Client: A tryptophan, the first residue of the target sequence, shares this site with several phenylalanines. The target is the SH2 domain of human SH2 domain-containing protein 2A, and the binder is a nanobody.

Target: WFHGFITRREAERLLEPKPQGCYLVRFSESAVTFVLTYRSRTCCRHFLLAQLRDGRHVVLGEDSAHARLQDLLLHYTAHPLSPYGETLTEPL

Starting binder: EVQLVESGGGLVQPGRSLTLSCAASGFTVSDAIVGWYRQAPGKQRELVAAIGGGKIAYADSVKGRFTISRDNAKNSIYLQMNSLRPEDTALYYCAARDNIRGRIYWGQGTQVTVSS

Predicted starting complex, target first:
């Protein structure tokens, strides 16, 4: 599910033909952090990920912190992301 | 106070190697995401390599030649640059994000020049 330095546009191109909830993680050059990109109903959504001072990972704007990136991703297959109310389904 | 200090740059011939260091203070590198960037004269700054969150990634232009690593005891990030080419000539710097404040901290940079 980790796609390295692919751009926002490349991530959208890869996810365009995929079912809703299909997702990837990439590294943003400008933000200097990870981005969760997933296929929404008609477009892709992009969420910045943060690493807290204790090393745990969180989606910026959410309040659920996880020890590993894979734990964060698994959590959001069962819990919707705000504000869109959508869950992740399958890694690309 | 967060500080990033790069070192290890210099003038080298094509095909040779250099190791760059990024010494961090004010945060723990094992709990952070750190990227190496470079900027050549007249060009935009580009991301070269990144480490953090249990992941490592490289730009296609350096993949197989450059290796990023971390030394937690020295609180430092390294960039091993092998098989250097003239097009690798740039000012190299490291950066890290403070996610609490949304700020990005940049080092001052270390010059790498690859020339015959």
């Amino acid at each position: 599910w980790f796609h390295g330095f692919i751009t926002r546009r490349e991530a959208e191109r890869l996810l365009e033909p995929k079912p809703q909830g299909c997702y990837l993680v990439r590294f943003s050059e400008s933000a200097v952090t990870f981005v969760l990109t997933y296929r929404s109903r008609t477009c892709c959504r992009h969420f910045l990920l943060a690493q807290l001072r204790d090393g745990r990972h969180v989606v910026l704007g959410e309040d659920s912190a996880h020890a590993r990136l894979q734990d964060l991703l698994l959590h959001y297959t069962a819990h919707p992301l705000s504000p869109y109310g959508e869950t992740l389904t399958e890694p690309l | 106070e967060v500080q990033l200090v790069e070192s290890g740059g210099g003038l080298v011939q094509p095909g040779r190697s250099l190791t760059l260091s990024c010494a961090a203070s004010g945060f723990t590198v094992s709990d952070a995401i750190v990227g190496w960037y470079r900027q050549a004269p007249g060009k935009q700054r580009e991301l070269v390599a990144a480490i953090g969150g249990g992941k490592i990634a490289y730009a296609d232009s350096v993949k197989g030649r450059f290796t990023i690593s971390r030394d937690n005891a020295k609180n430092s990030i390294y960039l091993q640059m092998n098989s250097l080419r003239p097009e690798d000539t740039a000012l190299y710097y490291c950066a890290a994000r403070d996610n609490i404040r949304g700020r990005i901290y940049w080092g001052q940079g270390t010059q790498v020049t690859v020339s015959s």

Consultant: Every structure and outcome here is computed, with nothing measured in a lab. Numbering runs sequentially along each chain and follows no antibody scheme.

Client: Binder I33, in CDR1, rests against target F27 and F34. What would you expect I33->N to do to binding?

Consultant: Probably weaken it. Asparagine still meets both rings and adds a hydrogen bond to target T33, but that seems a poor trade for a nonpolar side chain on an aromatic surface.

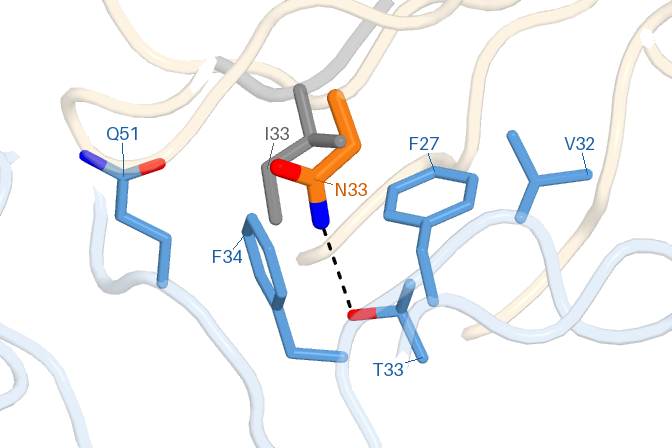
I33->N, with the old side chain gray, the new one orange, and target residues including F27, T33 and F34 blue. These views use one predicted model apiece and draw its polar contacts as dashes; some don't hold up in repeat predictions, and the text doesn't count them.

Client: Is binding gained or reduced with I33->T, beside the same rings?

Consultant: Greatly reduced, in the prediction, with no reliable placement on the target. Threonine branches like isoleucine but is smaller and polar, so branching alone appears insufficient.

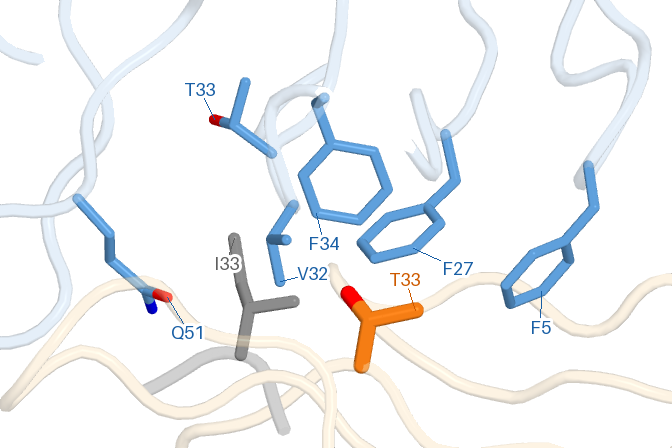
I33->T near target F27, T33 and F34.

Client: Binder A50, in CDR2, contacts target F5 and F27. Does A50->L loosen the binder's hold?

Consultant: Yes, the predicted hold is reduced. Leucine keeps both contacts and reaches target V32, but binder L47 loses target F27. The extra bulk may displace its neighbors.

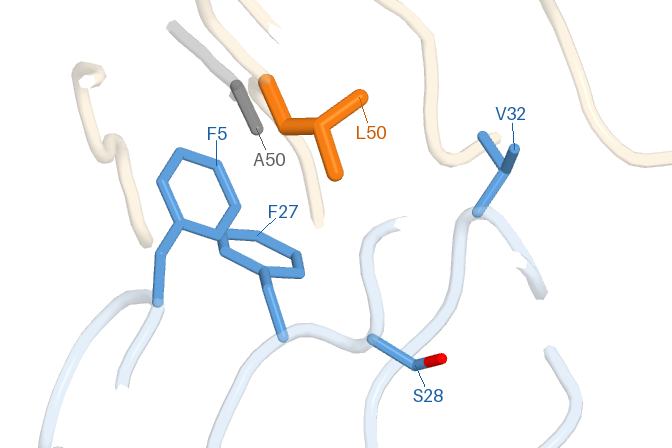
A50->L among target F5, F27, S28 and V32.

Client: Binder K55, in CDR2, lies against target W1, F2 and F34. What should I expect from K55->A?

Consultant: Probably much weaker binding. No dependable complex emerges. Lysine's hydrocarbon stem likely covers these aromatic residues in a way that a methyl group cannot.

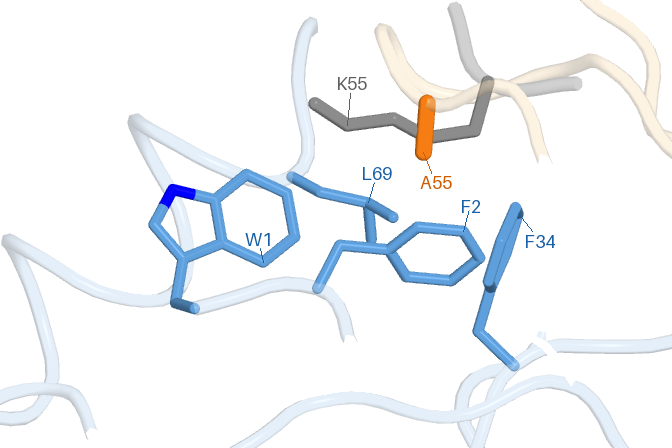
K55->A with target W1, F2, F34 and L69.

Client: Binder A95, in CDR3, just grazes target V32. Is binding gained or reduced with A95->V?

Consultant: Predicted binding is sharply reduced. The arrangement is too uncertain to read contacts from, though there may be no room for a branched side chain.

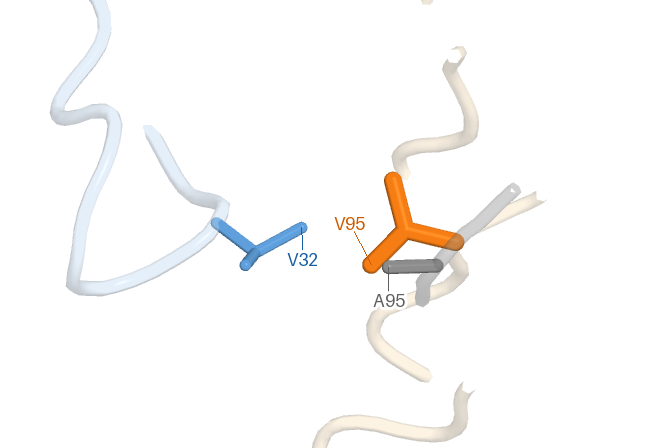
A95->V laid onto the earlier design's pose, beside target V32.

Client: Binder A57, in CDR2, sits against target F2 and F5. Does A57->F weaken the hold?

Consultant: Yes, the modelled hold is far weaker, with no convincing fit. Aromatic neighbors can suit phenylalanine, but alanine may already fill the available space.

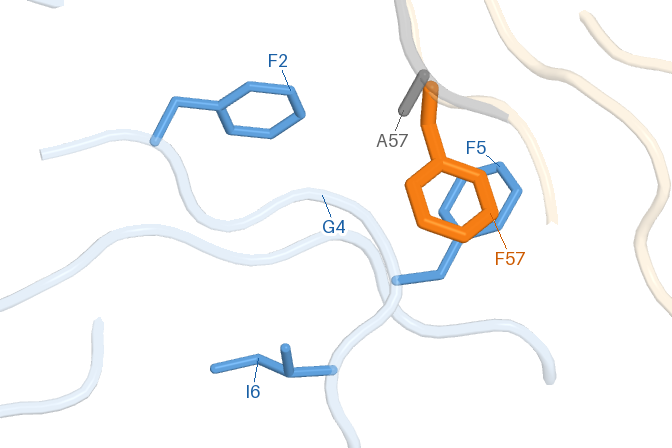
A57->F laid onto the earlier design's pose, near target F2, G4 and F5.

Client: Binder I104, in CDR3, touches target A31 and V32. What would I104->M do to binding?

Consultant: Probably weaken it greatly. The binder has no well-defined position on the target. Flexible methionine may match this small patch less well than compact, branched isoleucine.

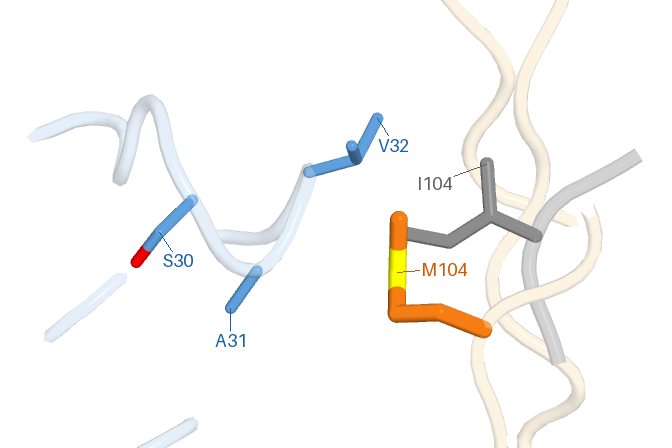
I104->M beside target S30, A31 and V32.

Client: Binder G53, in CDR2, skims target F34, Q51, H57 and L69. Does binding rise or fall with G53->T?

Consultant: It is predicted to fall steeply, leaving no trustworthy contacts to inspect. Glycine may allow a close approach or a backbone turn that a side chain disturbs.

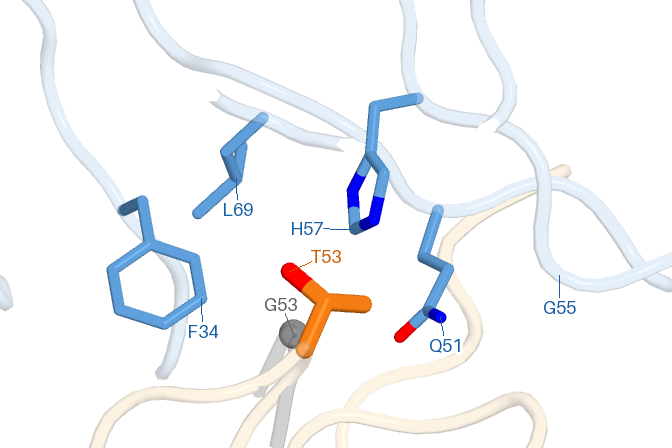
G53->T laid onto the earlier design's pose, near target F34, Q51, H57 and L69.

Client: Does G53->Y, at that same lightly touching position, reduce the hold?

Consultant: Yes, the predicted hold is much reduced. Tyrosine contacts target F34, L49, A50, Q51 and H57, and hydrogen bonds to the Q51 backbone. However, binder D31, K55 and N99 lose target G55, F2 and A50, respectively. Fitting the ring seems to unsettle the wider interface.

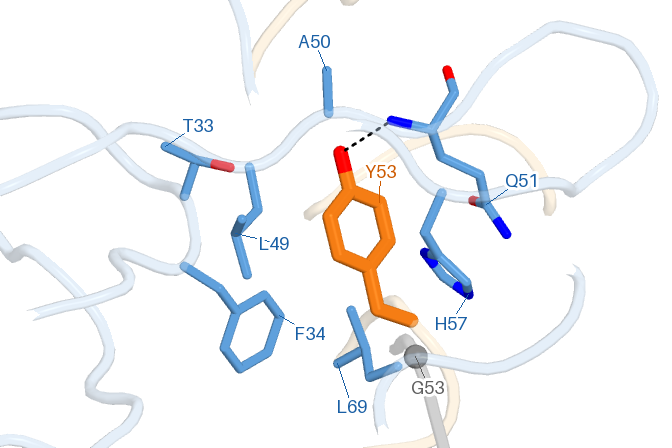
G53->Y among target F34, L49, A50, Q51 and H57.

Client: Back at binder I33, against target F27 and F34, what do you expect of I33->Q?

Consultant: Probably far weaker binding, as no reliable complex forms in the prediction. All three polar replacements fare worse, suggesting that these rings prefer a hydrocarbon partner. The start remains the best design so far.

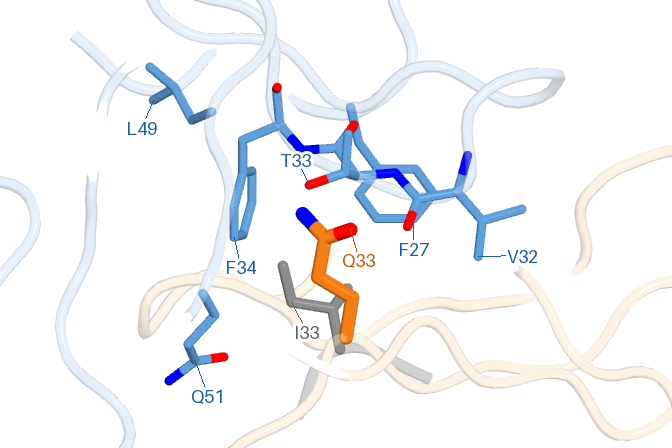
I33->Q laid onto the earlier design's pose, near target F27, T33 and F34.

Client: Binder A96, in CDR3, has only a glancing contact with target V32. Is binding gained or reduced with A96->W?

Consultant: Gained, by prediction. Tryptophan lies against R53 in a target loop, and binder D98 forms a salt bridge with that arginine. The broad ring may help position it, apparently outweighing the like charge of binder R101, now nearby. This becomes the best design so far, and W96 carries forward.

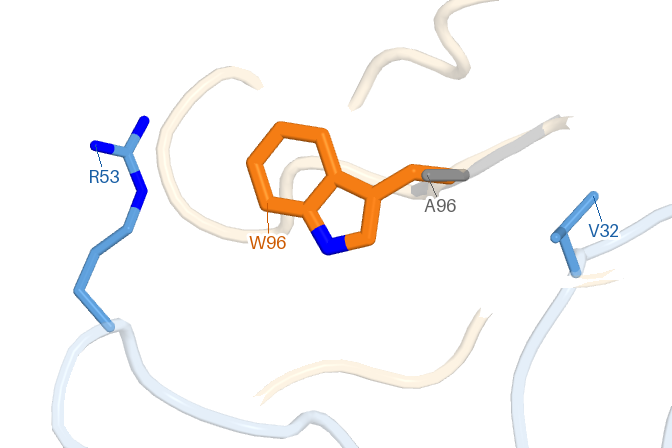
A96->W with target V32 and R53.

Client: Binder A32, in CDR1, brushes target Q51. Does adding A32->N loosen the hold?

Consultant: Yes, the computed hold is reduced. Asparagine makes no more of target Q51 than alanine does, and the salt bridge from binder D98 to target R53 disappears. That loss may matter, though the local contacts don't explain it. A32 stays.

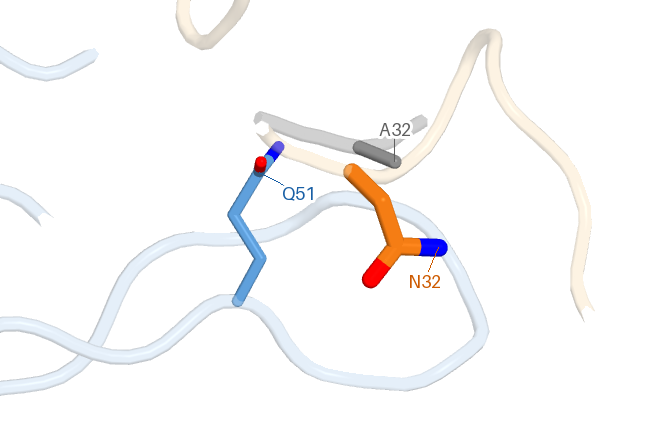
A32->N beside target Q51.

Client: What would you expect from K55->L, where the binder's lysine meets target W1, F2 and F34?

Consultant: Probably stronger binding. Leucine keeps those contacts and adds L69 on a target helix. Taken with the alanine result, this suggests that the patch rewards nonpolar bulk and has no need of the charge. L55 joins W96 in the best design so far.

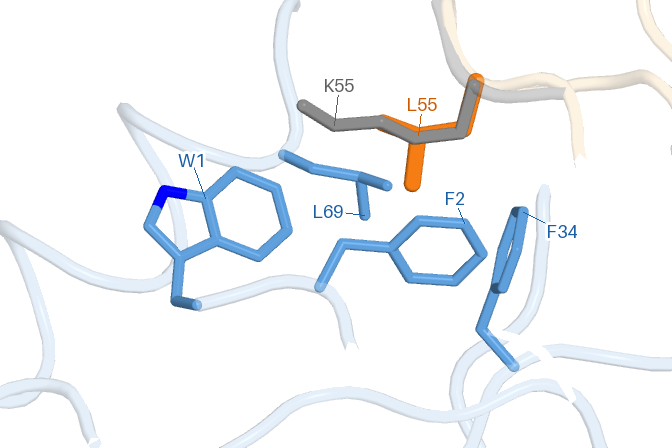
K55->L with target W1, F2, F34 and L69.

Client: Binder R103, in CDR3, makes no consistent contact with the target. Is binding gained or reduced with R103->K?

Consultant: Neither; predicted binding is about the same. Lysine also has no lasting target contact and keeps the positive charge, so presumably little changes at the interface. R103 is retained.

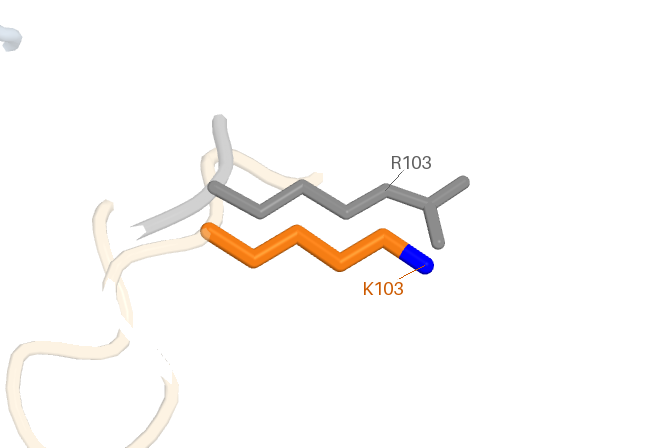
R103->K, with no target residue close enough to be drawn.

Client: Binder G53 sits at the fringe of target F34, Q51, H57 and L69. Does G53->R reduce the hold?

Consultant: Yes, the modelled hold is reduced. The new arginine touches target G55 and hydrogen bonds to the target's D54 backbone, while its own backbone bonds to target Q51. Elsewhere, binder L47 loses its backbone hydrogen bond to target E29. As with tyrosine, local gains seem to cost fit further away, and glycine stays.

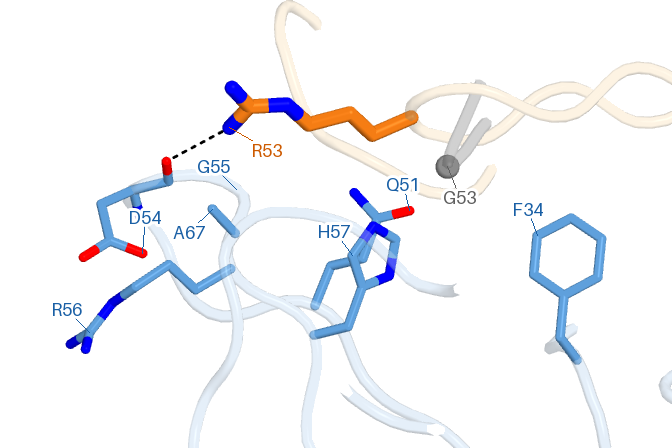
G53->R near target Q51, D54, G55 and H57.

Client: Binder R97, in CDR3, hydrogen bonds to the backbone of target A31 and lies along target V32 and T33. What would R97->E do?

Consultant: Probably weaken binding severely. No credible bound arrangement emerges. Arginine likely donates its hydrogen bond to a backbone carbonyl, which the shorter, negatively charged glutamate cannot do.

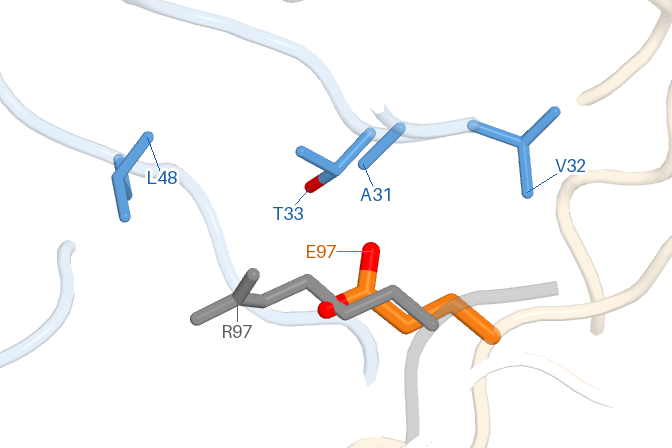
R97->E with target A31, V32, T33 and L48.

Client: Binder N99, in CDR3, contacts target A50. Is binding gained or reduced with N99->F?

Consultant: Gained, according to the prediction. Phenylalanine spans target strand residues T33 and A50, and binder I33 gains a backbone hydrogen bond to target Q51. Binder R97 comes away from target V32 and T33, and binder D31 from target G55, but the ring's broader coverage plausibly compensates. F99 joins W96 and L55 in the best design so far.

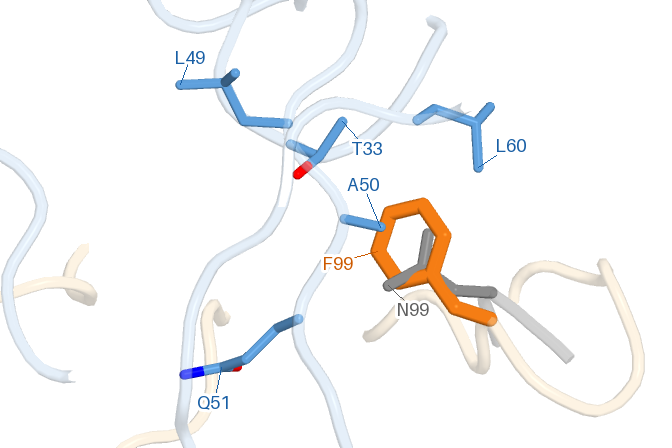
N99->F near target T33, A50 and Q51.

Client: That leaves binder R97 with its hydrogen bond to the target's A31 backbone. Does R97->M loosen the hold?

Consultant: Yes, the expected hold is far weaker, and the binder's placement becomes uncertain. Methionine is long and carries no negative charge, yet fares poorly as glutamate does. This points to arginine's positively charged, hydrogen-bonding tip as the important part.

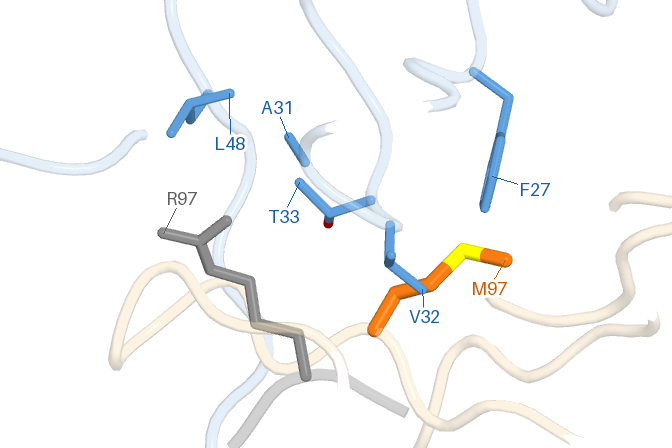
R97->M laid onto the earlier design's pose, near target A31, V32 and T33.

Client: Binder F99 covers target T33 and A50. What do you expect F99->L to do to binding?

Consultant: Probably weaken it a great deal. Leucine keeps target A50 but loses T33, and binder I33 loses its backbone bond to target Q51. Binder R97 returns to target V32 and T33, and binder R101 moves away from target R53, without making up the difference. The ring's size and flat shape seem to matter beyond being nonpolar.

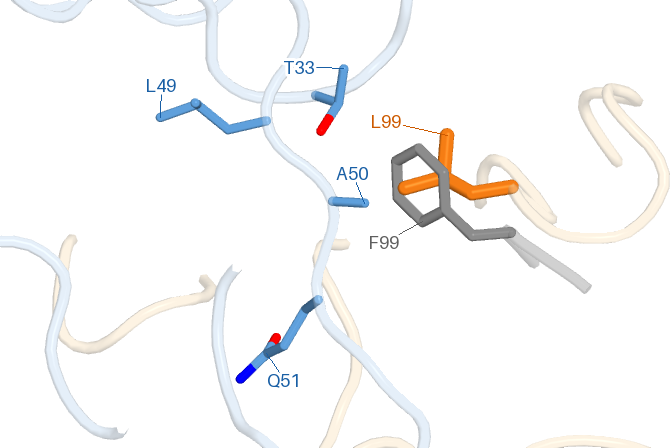
F99->L with target T33, L49, A50 and Q51.

Client: Which design ranks best overall?

Consultant: The one carrying K55->L + A96->W + N99->F. It is predicted to bind far better than the start, and its interface is modelled with confidence.

Its sequence: EVQLVESGGGLVQPGRSLTLSCAASGFTVSDAIVGWYRQAPGKQRELVAAIGGGLIAYADSVKGRFTISRDNAKNSIYLQMNSLRPEDTALYYCAWRDFIRGRIYWGQGTQVTVSS

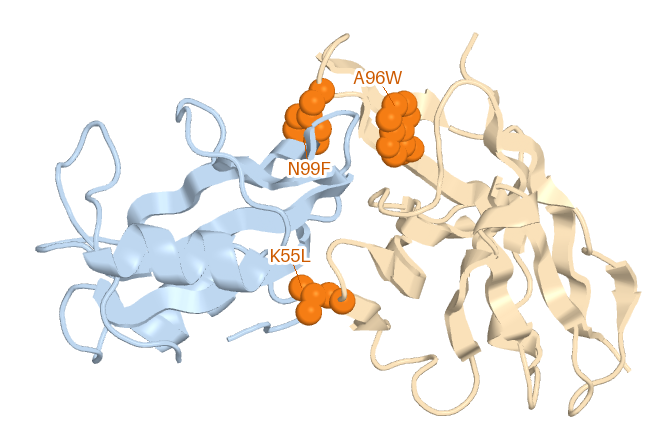
The whole final complex, with the target pale blue, the binder pale orange, and side chains that differ from the start as orange spheres.

Client: What does this target want from a binder?

Consultant: The predictions favor closely fitted nonpolar side chains over its aromatic surface. Binder L55 meets target W1, F2, F34 and L69, binder I33 meets target F27 and F34, and small alanines at binder 50 and 57 sit against target F5. Alongside, binder framework residues Y37 and L47 hydrogen bond to target E29, though neither is varied here.

In CDR3, they favor arginine at 97 for the target's A31 backbone, phenylalanine at 99 across target T33 and A50, and isoleucine at 104 against target V32. Tryptophan is preferred to alanine at 96, although its direct contact with target R53 is not evident in the final complex. That arginine is engaged by binder I100 and the salt bridge from binder D98.

They argue against polar residues at binder 33, alanine at 55, leucine at 99 and the loss of arginine at 97. They also favor keeping binder A32, A50, G53, A57 and A95 small, since every enlargement tried there lowers predicted binding, even when it adds contacts.